The target was ABC-three component system middle component 6, from Vibrionaceae.

Target sequence: MYKLIETSENIEYSLPVIGANIITIIKSSKKRMTVYELLNKISKNHPSYGENRVMQSLVFLYAINAIDLKEPYIEVSDDN

Starting antibody Fv, with heavy (HC) and light (LC) chains each numbered sequentially: VH: QITLKESGPTLVKPTQTLTLTCTVSGFTIILLIFHWIRQPPGKALEWLGVIWRKGKTDYNAAFMSRLTITKDNSKNQVVLTMNNMDPVDTATYYCARDPYGLIVMDYWGQGTLVTVSS VL: DIQMTQSPSSLSASVGDRVTITCKASQDISNKLAWYQQKPGKAPKLLIYDATTLQTGVPDRFSGSGYGTDFTFTISSLQPEDIATYFCQQAYSLPLTFGQGTKLEIK

Predicted starting complex, target first:
């Protein structure tokens, strides 16, 4: 019996997909969200991502101006 | 994994300016918060200051007239400058990461002993 | 500035013993207390933050409790590798302040 090779890399672990989930969590929050609160919520919703990959996605979002920081809070940027 | 390494002079004369560089490897510092802490020989840790994610700083009032902390994202470095060194400033100096903004430090550099004497 | 007072300043215990260290803050700091381990010649290692939350990778024999001004750090069963100085840090306000430390030795 020959088993087909299965890809181990899932697109759901890509930085843009994780970034989209980060944006969704921030936008759905009824109050201002700290980076700590965001990381906790991501960990609960997506425990398989791992903290390092989530932080890399956060850096990616910041680099493209999708998020803004008003310490200790994180916000979705207005691209107007 | 992430590592922090302090570098700079280990011997400084009184009145000279100390410059220490914390070089961060394994992770970008862009969204990271860094603290500088020192430990005089046989004494408790003393917090010197923090540089926040976007470069705002807060300093311990006891040192704030002499301290500057900067963050160079392109070099992945955090730099401490401390003017007018005195023998009482002899200590091991640490940089440390605050990953969450909770004012706790999960990764510390190995530390560098700076001796201030004539 | 918030002063942190640890007790005892040193202690000696046998492998397998339960070890308790206390930390008192000069004002209410909610749950904003961290515990660090520092082995001789090494940098501090974060064990516990928010008074009770174990840092990733820290053995579950380490625990913390308390709220307000009185905090306790416990090693449930002392191991030989636990020889270190332990200290608390308030994370409530700047400037950050640290306890003077408790030196733990094995009998």
């Amino acid at each position: 019996m020959y088993k087909l090779i299965e890809t181990s890399e899932n697109i759901e672990y890509s930085l843009p997909v994780i970034g989209a989930n980060i944006i969704t969590i921030i936008k759905s929050s009824k109050k201002r969200m700290t980076v700590y609160e965001l990381l906790n919520k991501i960990s609960k919703n997506h425990p398989s991502y791992g903290e390092n990959r989530v932080m890399q996605s956060l850096v990616f979002l910041y680099a493209i101006n999708a998020i803004d920081l008003k310490e200790p809070y994180i916000e979705v940027s207005d691209d107007n | 994994q992430i590592t922090l390494k302090e570098s700079g002079p280990t011997l400084v004369k009184p009145t000279q300016t100390l410059t220490l560089t914390c070089t961060v490897s394994g992770f970008t510092i862009i969204l990271l918060i860094f603290h500088w802490i020192r430990q005089p020989p046989g004494k408790a840790l003393e917090w010197l200051g923090v540089i926040w994610r976007k470069g705002k700083t807060d300093y311990n009032a006891a040192f704030m007239s002499r301290l500057t902390i900067t963050k160079d994202n392109s070099k992945n470095q955090v730099v401490l400058t401390m003017n007018n060194m005195d023998p009482v400033d002899t200590a091991t100096y640490y940089c440390a990461r605050d990953p969450y903004g909770l004012i706790v430090m999960d990764y510390w550099g190995q530390g560098t002993l700076v001796t201030v004497s004539s | 500035d918030i002063q942190m007072t640890q007790s005892p300043s040193s202690l000696s215990a046998s492998v397998g013993d339960r070890v308790t260290i206390t930390c008192k803050a000069s004002q209410d700091i909610s749950n904003k207390l961290a515990w660090y381990q520092q082995k001789p010649g090494k940098a501090p290692k974060l064990l516990i933050y928010d008074a009770t939350t174990l840092q990733t990778g820290v053995p579950d024999r380490f625990s913390g409790s308390g709220y307000g001004t009185d905090f306790t750090f416990t090693i449930s069963s002392l191991q030989p590798e636990d020889i270190a100085t332990y200290f608390c840090q308030q994370a409530y306000s700047l400037p950050l302040t640290f306890g003077q430390g408790t030196k733990l030795e094995i009998k």

All structures and binding effects described here were predicted by computation, and none was measured.

## Candidate 1: LC Tyr49→Arg

When LC Tyr49→Arg was introduced into the starting design, predicted binding improved. The original tyrosine, a framework residue, only grazed target Tyr36, whereas arginine formed a hydrogen bond to it. The longer, flexible donor probably reached this helical residue more readily. Although HC Leu31 lost its contact with target Leu69, the candidate became the incumbent, the design on which further substitutions were made.

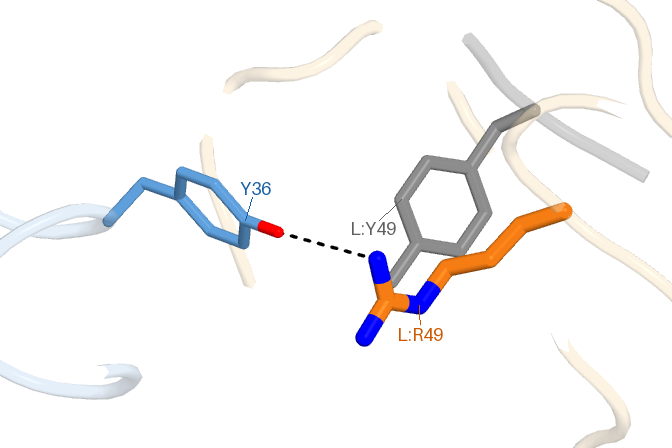
LC Tyr49→Arg beside target Tyr36, with the old side chain in gray, the new one in orange and the target in blue. Each close-up shows one of several predicted models, with close polar atoms joined by dashes; the discussion ignores those that don't recur across predictions.

## Candidate 2: HC Leu31→Val

Under HC Leu31→Val, predicted affinity fell sharply. In CDR-H1, leucine had rested against target Leu58, Val59 and Tyr62, a hydrophobic helical patch. The variant could not be placed reliably on the target, so its contacts were unknown, but the shorter, β-branched valine plausibly failed to fill that patch. Leucine was retained.

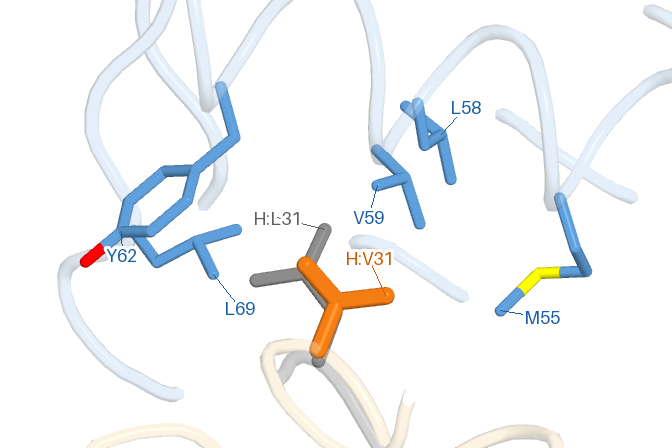
HC Leu31→Val with target Met55, Leu58, Val59, Tyr62 and Leu69.

## Candidate 3: HC Ile30→Met + HC Tyr100→Arg

HC Ile30→Met + HC Tyr100→Arg amounted to a large downgrade in modelled binding. In the incumbent, Ile30 of CDR-H1 lay against target Tyr62, while Tyr100 of CDR-H3 contacted target Tyr36 and Leu39 and hydrogen-bonded to target Glu51. No dependable binding geometry emerged for the pair, and this candidate alone could not apportion the loss between the substitutions. Neither was kept.

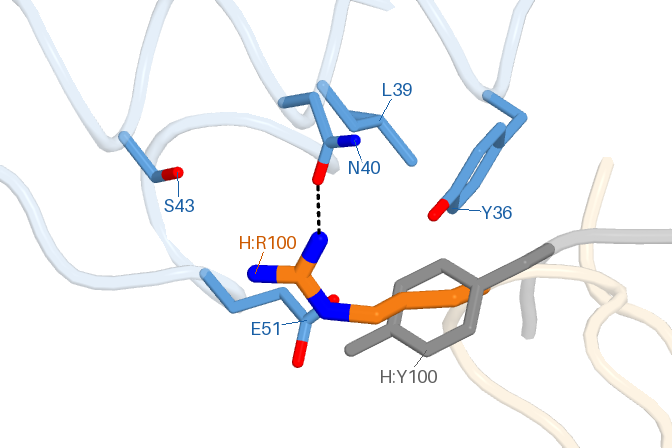
HC Tyr100→Arg with target Tyr36, Leu39, Asn40, Ser43 and Glu51.

## Candidate 4: HC Tyr100→Ile

For HC Tyr100→Ile, the predicted outcome was a large loss of affinity. Isoleucine preserved hydrophobic character but offered neither a flat ring for target Tyr36 and Leu39 nor a hydroxyl for target Glu51. The variant's placement was uncertain, so it could only be inferred that hydrophobicity alone was insufficient. The incumbent stood.

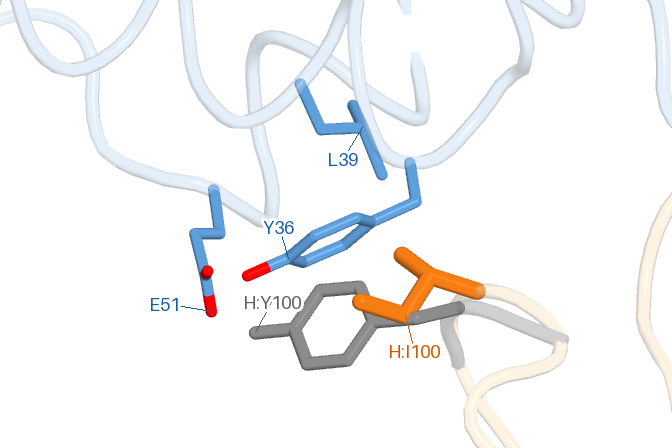
HC Tyr100→Ile, superimposed on the incumbent's pose, with target Tyr36, Leu39 and Glu51.

## Candidate 5: HC Ile30→Tyr

Carrying HC Ile30→Tyr, the modelled complex appeared less stable than that of the incumbent. Isoleucine had packed against target Tyr62, whereas tyrosine settled on target Val59, roughly one helical turn away. The larger ring may have been unable to reproduce the compact aliphatic fit against Tyr62, and the substitution was discarded.

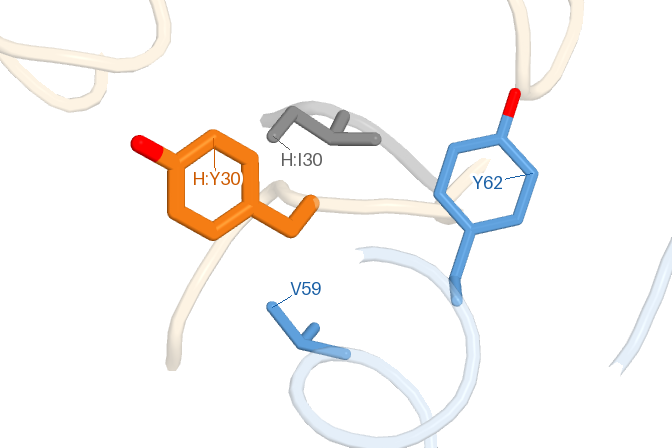
HC Ile30→Tyr with target Val59 and Tyr62.

## Candidate 6: HC Tyr100→Ala

When HC Tyr100→Ala was introduced, predicted binding was greatly weakened. Truncation to a methyl group removed both the ring that met target Tyr36 and Leu39 and the hydroxyl available to target Glu51. No trustworthy bound arrangement was obtained, but the result suggested that the tyrosine side chain actively supported the interface. It remained in place.

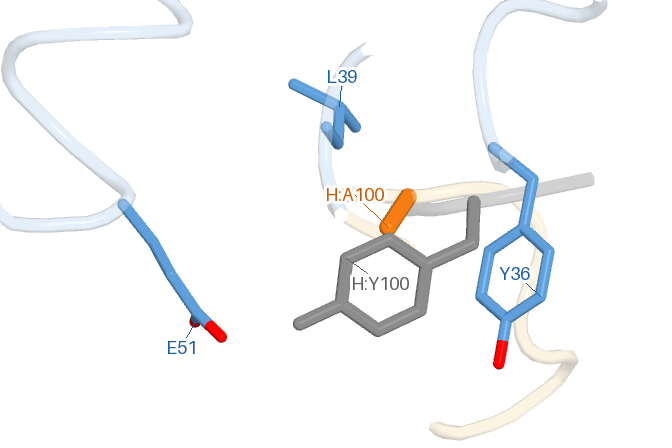
HC Tyr100→Ala with target Tyr36, Leu39 and Glu51.

## Candidate 7: HC Tyr100→Arg

Under HC Tyr100→Arg alone, computed affinity dropped steeply. Arginine could in principle have paired with target Glu51, yet the variant had no well-defined position on the target. A positive charge apparently could not replace tyrosine's combination of ring packing and hydrogen bonding. The substitution was rejected, and it sufficed to explain the loss in candidate 3, leaving the effect of HC Ile30→Met unresolved.

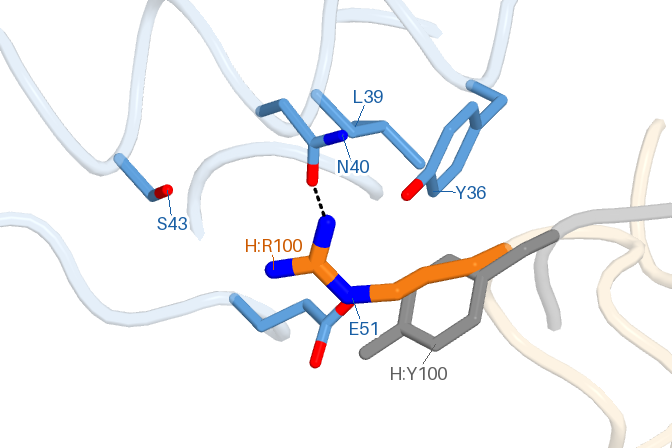
HC Tyr100→Arg with target Tyr36, Leu39, Asn40, Ser43 and Glu51.

## Candidate 8: HC Arg53→Met

HC Arg53→Met represented an upgrade in predicted binding. The CDR-H2 arginine had packed against target Val35, Leu69 and Glu71 and formed a salt bridge with the last. Methionine kept all three packing contacts, and a backbone hydrogen bond to Glu71 took the place of the bridge. Elsewhere, HC Gly26 gained a backbone hydrogen bond to target Asn52, HC Phe27 reached target Glu51, and HC Tyr100 reached target Val35.

An uncharged, flexible side chain probably suited the nonpolar surface of target Val35 and Leu69 well enough to outweigh the lost ion pair. This candidate became the incumbent.

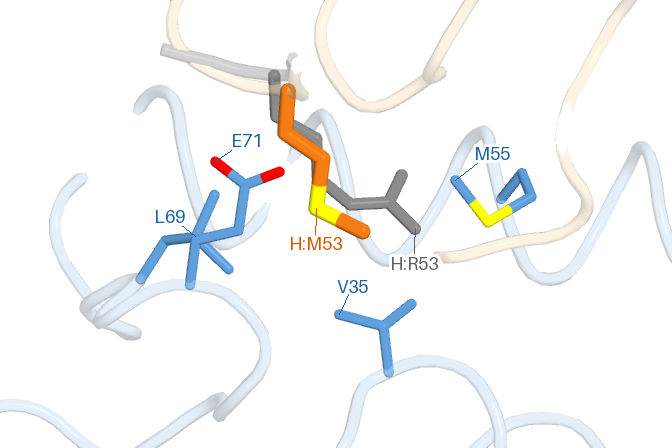
HC Arg53→Met with target Val35, Met55, Leu69 and Glu71.

## Candidate 9: LC Thr52→Ser

For LC Thr52→Ser, the prediction was essentially no change in affinity. Neither residue at this CDR-L2 position made persistent contact with the target, so removing a methyl group presumably left the interface undisturbed. The substitution was not carried forward.

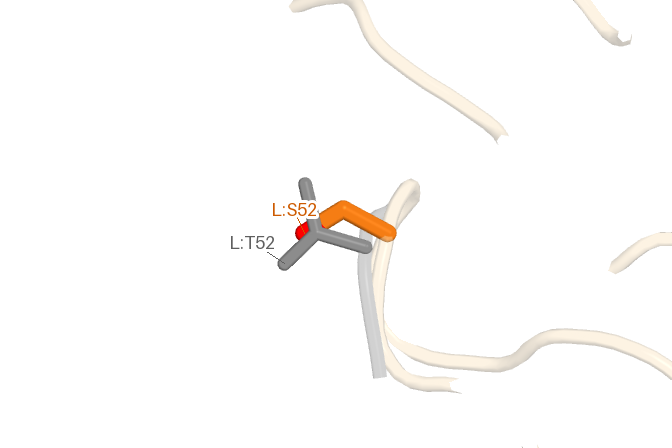
LC Thr52→Ser, with no target residue near enough to be drawn.

## Candidate 10: HC Phe27→Ala

With HC Phe27→Ala, the complex was predicted to be less stable than the incumbent's. The CDR-H1 phenylalanine had spanned target Glu51, Asn52 and Met55, while alanine made no lasting contact. The neighbouring backbone hydrogen bond from HC Gly26 to target Asn52 also disappeared. The ring thus seemed both to cover helical surface and to steady its own loop, and it was retained.

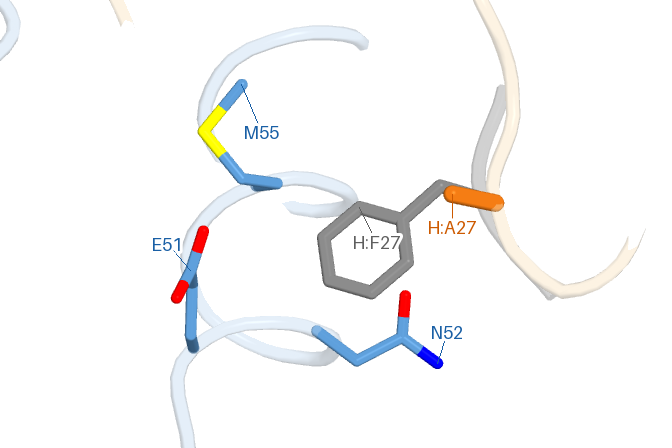
HC Phe27→Ala with target Glu51, Asn52 and Met55.

## Candidate 11: HC Met105→Phe

When HC Met105→Phe was introduced, modelled binding was left about the same. This CDR-H3 position did not consistently touch the target with either side chain. HC Leu31 regained its contact with target Leu69, apparently to little effect, and the incumbent was unchanged.

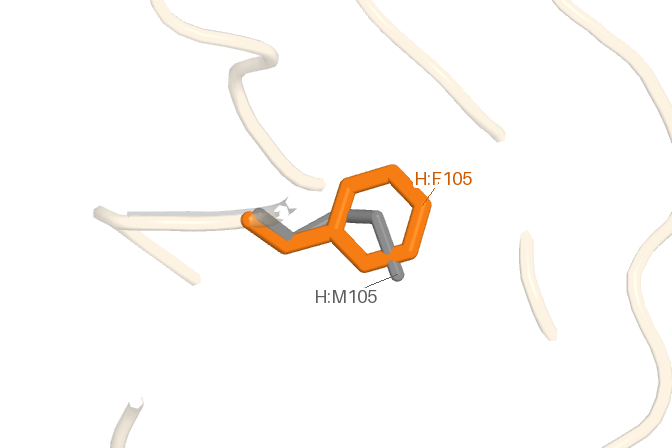
HC Met105→Phe, with no target residue close enough to be shown.

## Candidate 12: HC Gly26→Asn + HC Lys54→Gly

Under HC Gly26→Asn + HC Lys54→Gly, predicted affinity went up. In CDR-H1, asparagine preserved the backbone hydrogen bond to target Asn52. In CDR-H2, lysine had packed against target Leu69 and hydrogen-bonded to its backbone, whereas glycine made a backbone hydrogen bond to target Glu71. HC Leu31 also recovered its contact with target Leu69.

Glycine's conformational freedom may have let CDR-H2 fit the target loop bearing Glu71, but neither substitution was tested alone, so neither could be credited. Both passed into the new incumbent.

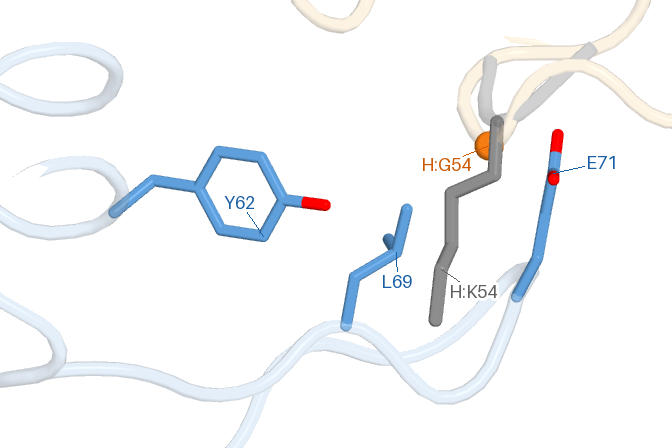
HC Lys54→Gly with target Tyr62, Leu69 and Glu71.

## Candidate 13: HC Leu102→Tyr

HC Leu102→Tyr was a severe downgrade in computed binding. Both side chains at this CDR-H3 position lay against target Tyr36, but two polar links of the incumbent vanished: the backbone hydrogen bond from HC Asn26 to target Asn52, and a salt bridge between HC Arg97 and target Glu51. Accommodating the bulkier ring may have shifted the antibody on the target. Leucine was kept.

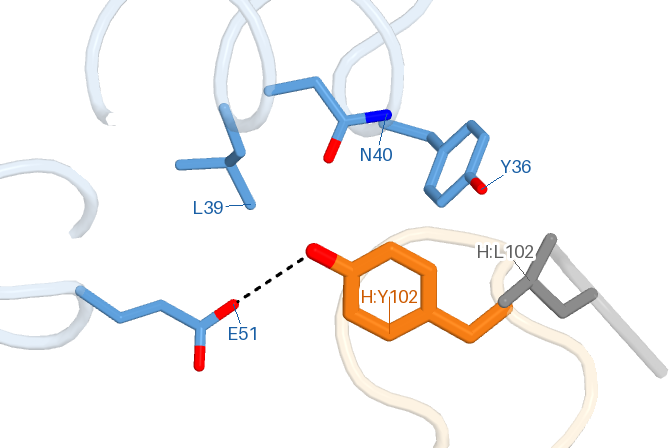
HC Leu102→Tyr with target Tyr36, Leu39, Asn40 and Glu51.

## Candidate 14: HC Ile33→Leu

For HC Ile33→Leu, the expected outcome was a large loss of affinity. The CDR-H1 isoleucine only brushed target Glu71, and leucine had no sustained target contact. HC Trp52 gained packing against Glu71, but HC Asn26 lost its hydrogen bond to target Asn52 and HC Leu31 parted from target Leu69. These modest changes did not explain the size of the loss, although the β-branched isoleucine may have supported the shape of the loops. The incumbent stood.

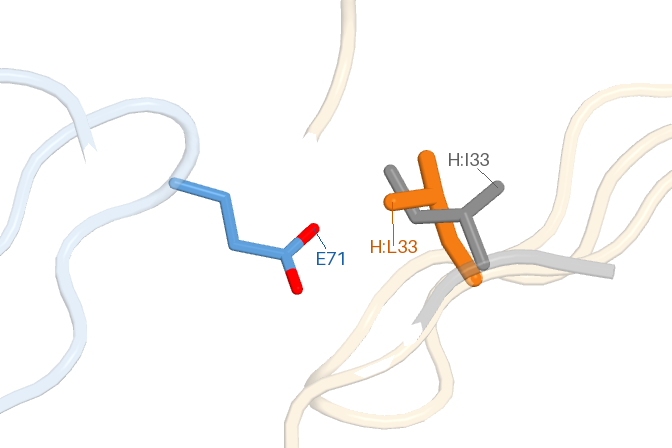
HC Ile33→Leu with target Glu71.

## Candidate 15: HC Pro99→Phe

Carrying HC Pro99→Phe, the modelled complex appeared more stable than the incumbent's. The CDR-H3 proline had scarcely reached target Tyr36, whereas phenylalanine packed against it, plausibly adding a favourable contact between aromatic rings. HC Trp52 gained contact with target Glu71, and HC Phe27 exchanged target Glu51 for Gln56. The hydrogen bond from HC Asn26 to target Asn52 was lost, as was a contact between HC Ile30 and target Val59, suggesting that neither was essential. The candidate became the incumbent.

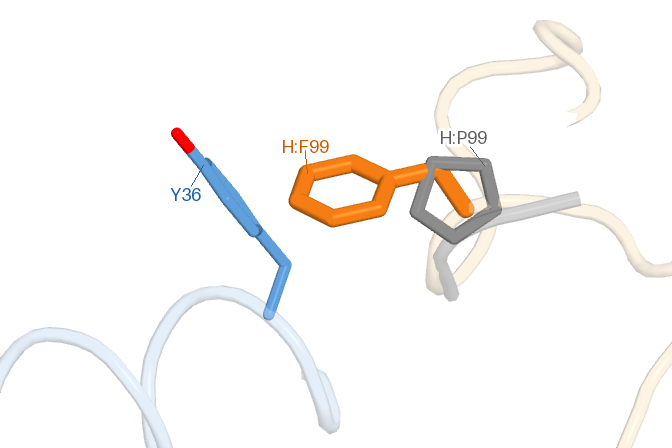
HC Pro99→Phe with target Tyr36.

## Candidate 16: HC Leu102→Gly

When HC Leu102→Gly was introduced, predicted binding was much weakened. Leucine's packing against target Tyr36 dwindled to a marginal contact, and the salt bridge from HC Arg97 to target Glu51 was again lost. A new hydrogen bond from LC Asp50 to target Tyr36 did not compensate. Together with the tyrosine variant, this suggested a need for intermediate bulk at HC position 102, and the substitution was rejected.

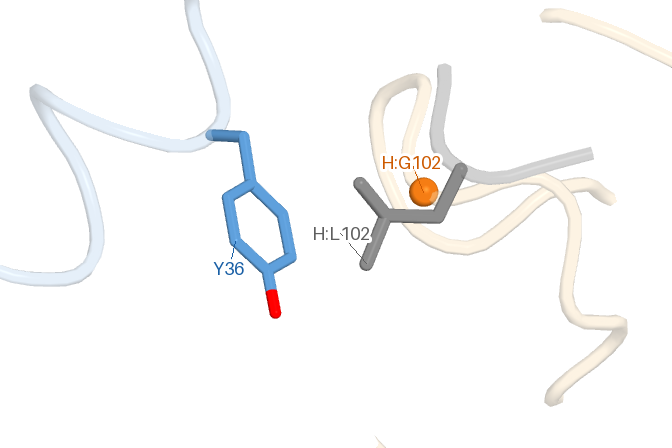
HC Leu102→Gly with target Tyr36.

## The resulting design and the target's preferences

The best design overall was candidate 15, which carried LC Tyr49→Arg + HC Gly26→Asn + HC Arg53→Met + HC Lys54→Gly + HC Pro99→Phe. It was predicted to bind far better than the starting antibody, and its interface was modelled with confidence.

Final sequence: VH: QITLKESGPTLVKPTQTLTLTCTVSNFTIILLIFHWIRQPPGKALEWLGVIWMGGKTDYNAAFMSRLTITKDNSKNQVVLTMNNMDPVDTATYYCARDFYGLIVMDYWGQGTLVTVSS VL: DIQMTQSPSSLSASVGDRVTITCKASQDISNKLAWYQQKPGKAPKLLIRDATTLQTGVPDRFSGSGYGTDFTFTISSLQPEDIATYFCQQAYSLPLTFGQGTKLEIK

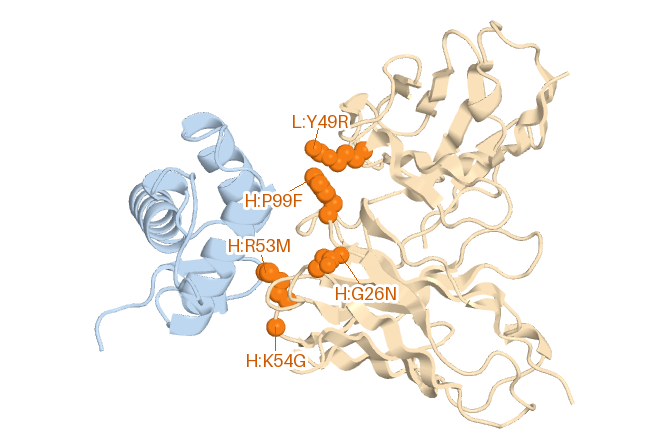
The whole final complex, with the target in pale blue, the antibody in pale orange and the side chains that differ from the start as orange spheres.

The predictions favoured a binder that surrounded target Tyr36 with an aromatic ring at HC 99, tyrosine at HC 100, a medium-sized aliphatic residue at HC 102 and a long hydrogen-bond donor at LC 49. HC Tyr100 also touched target Val35, Leu39 and Met55 and hydrogen-bonded to target Glu51, the salt-bridge partner of HC Arg97.

Along the target helix from Met55 to Tyr62, they favoured mainly hydrophobic packing from CDR-H1: a large ring at HC 27 and the aliphatic HC Ile30 and Leu31, accompanied by the untested HC Thr28. Near target Val35, Leu69 and Glu71, methionine was preferred to arginine at HC 53, with Glu71 held by backbone hydrogen bonds and packing from HC Trp52. Glycine at HC 54 was supported only in combination with asparagine at HC 26.

The predictions argued most strongly against replacing HC Tyr100 with a small, aliphatic or positively charged residue, shortening HC Leu31, markedly enlarging or shrinking HC Leu102, and exchanging HC Ile33 even for its isomer leucine. Truncating HC Phe27 and placing tyrosine at HC 30 carried smaller but clear predicted costs.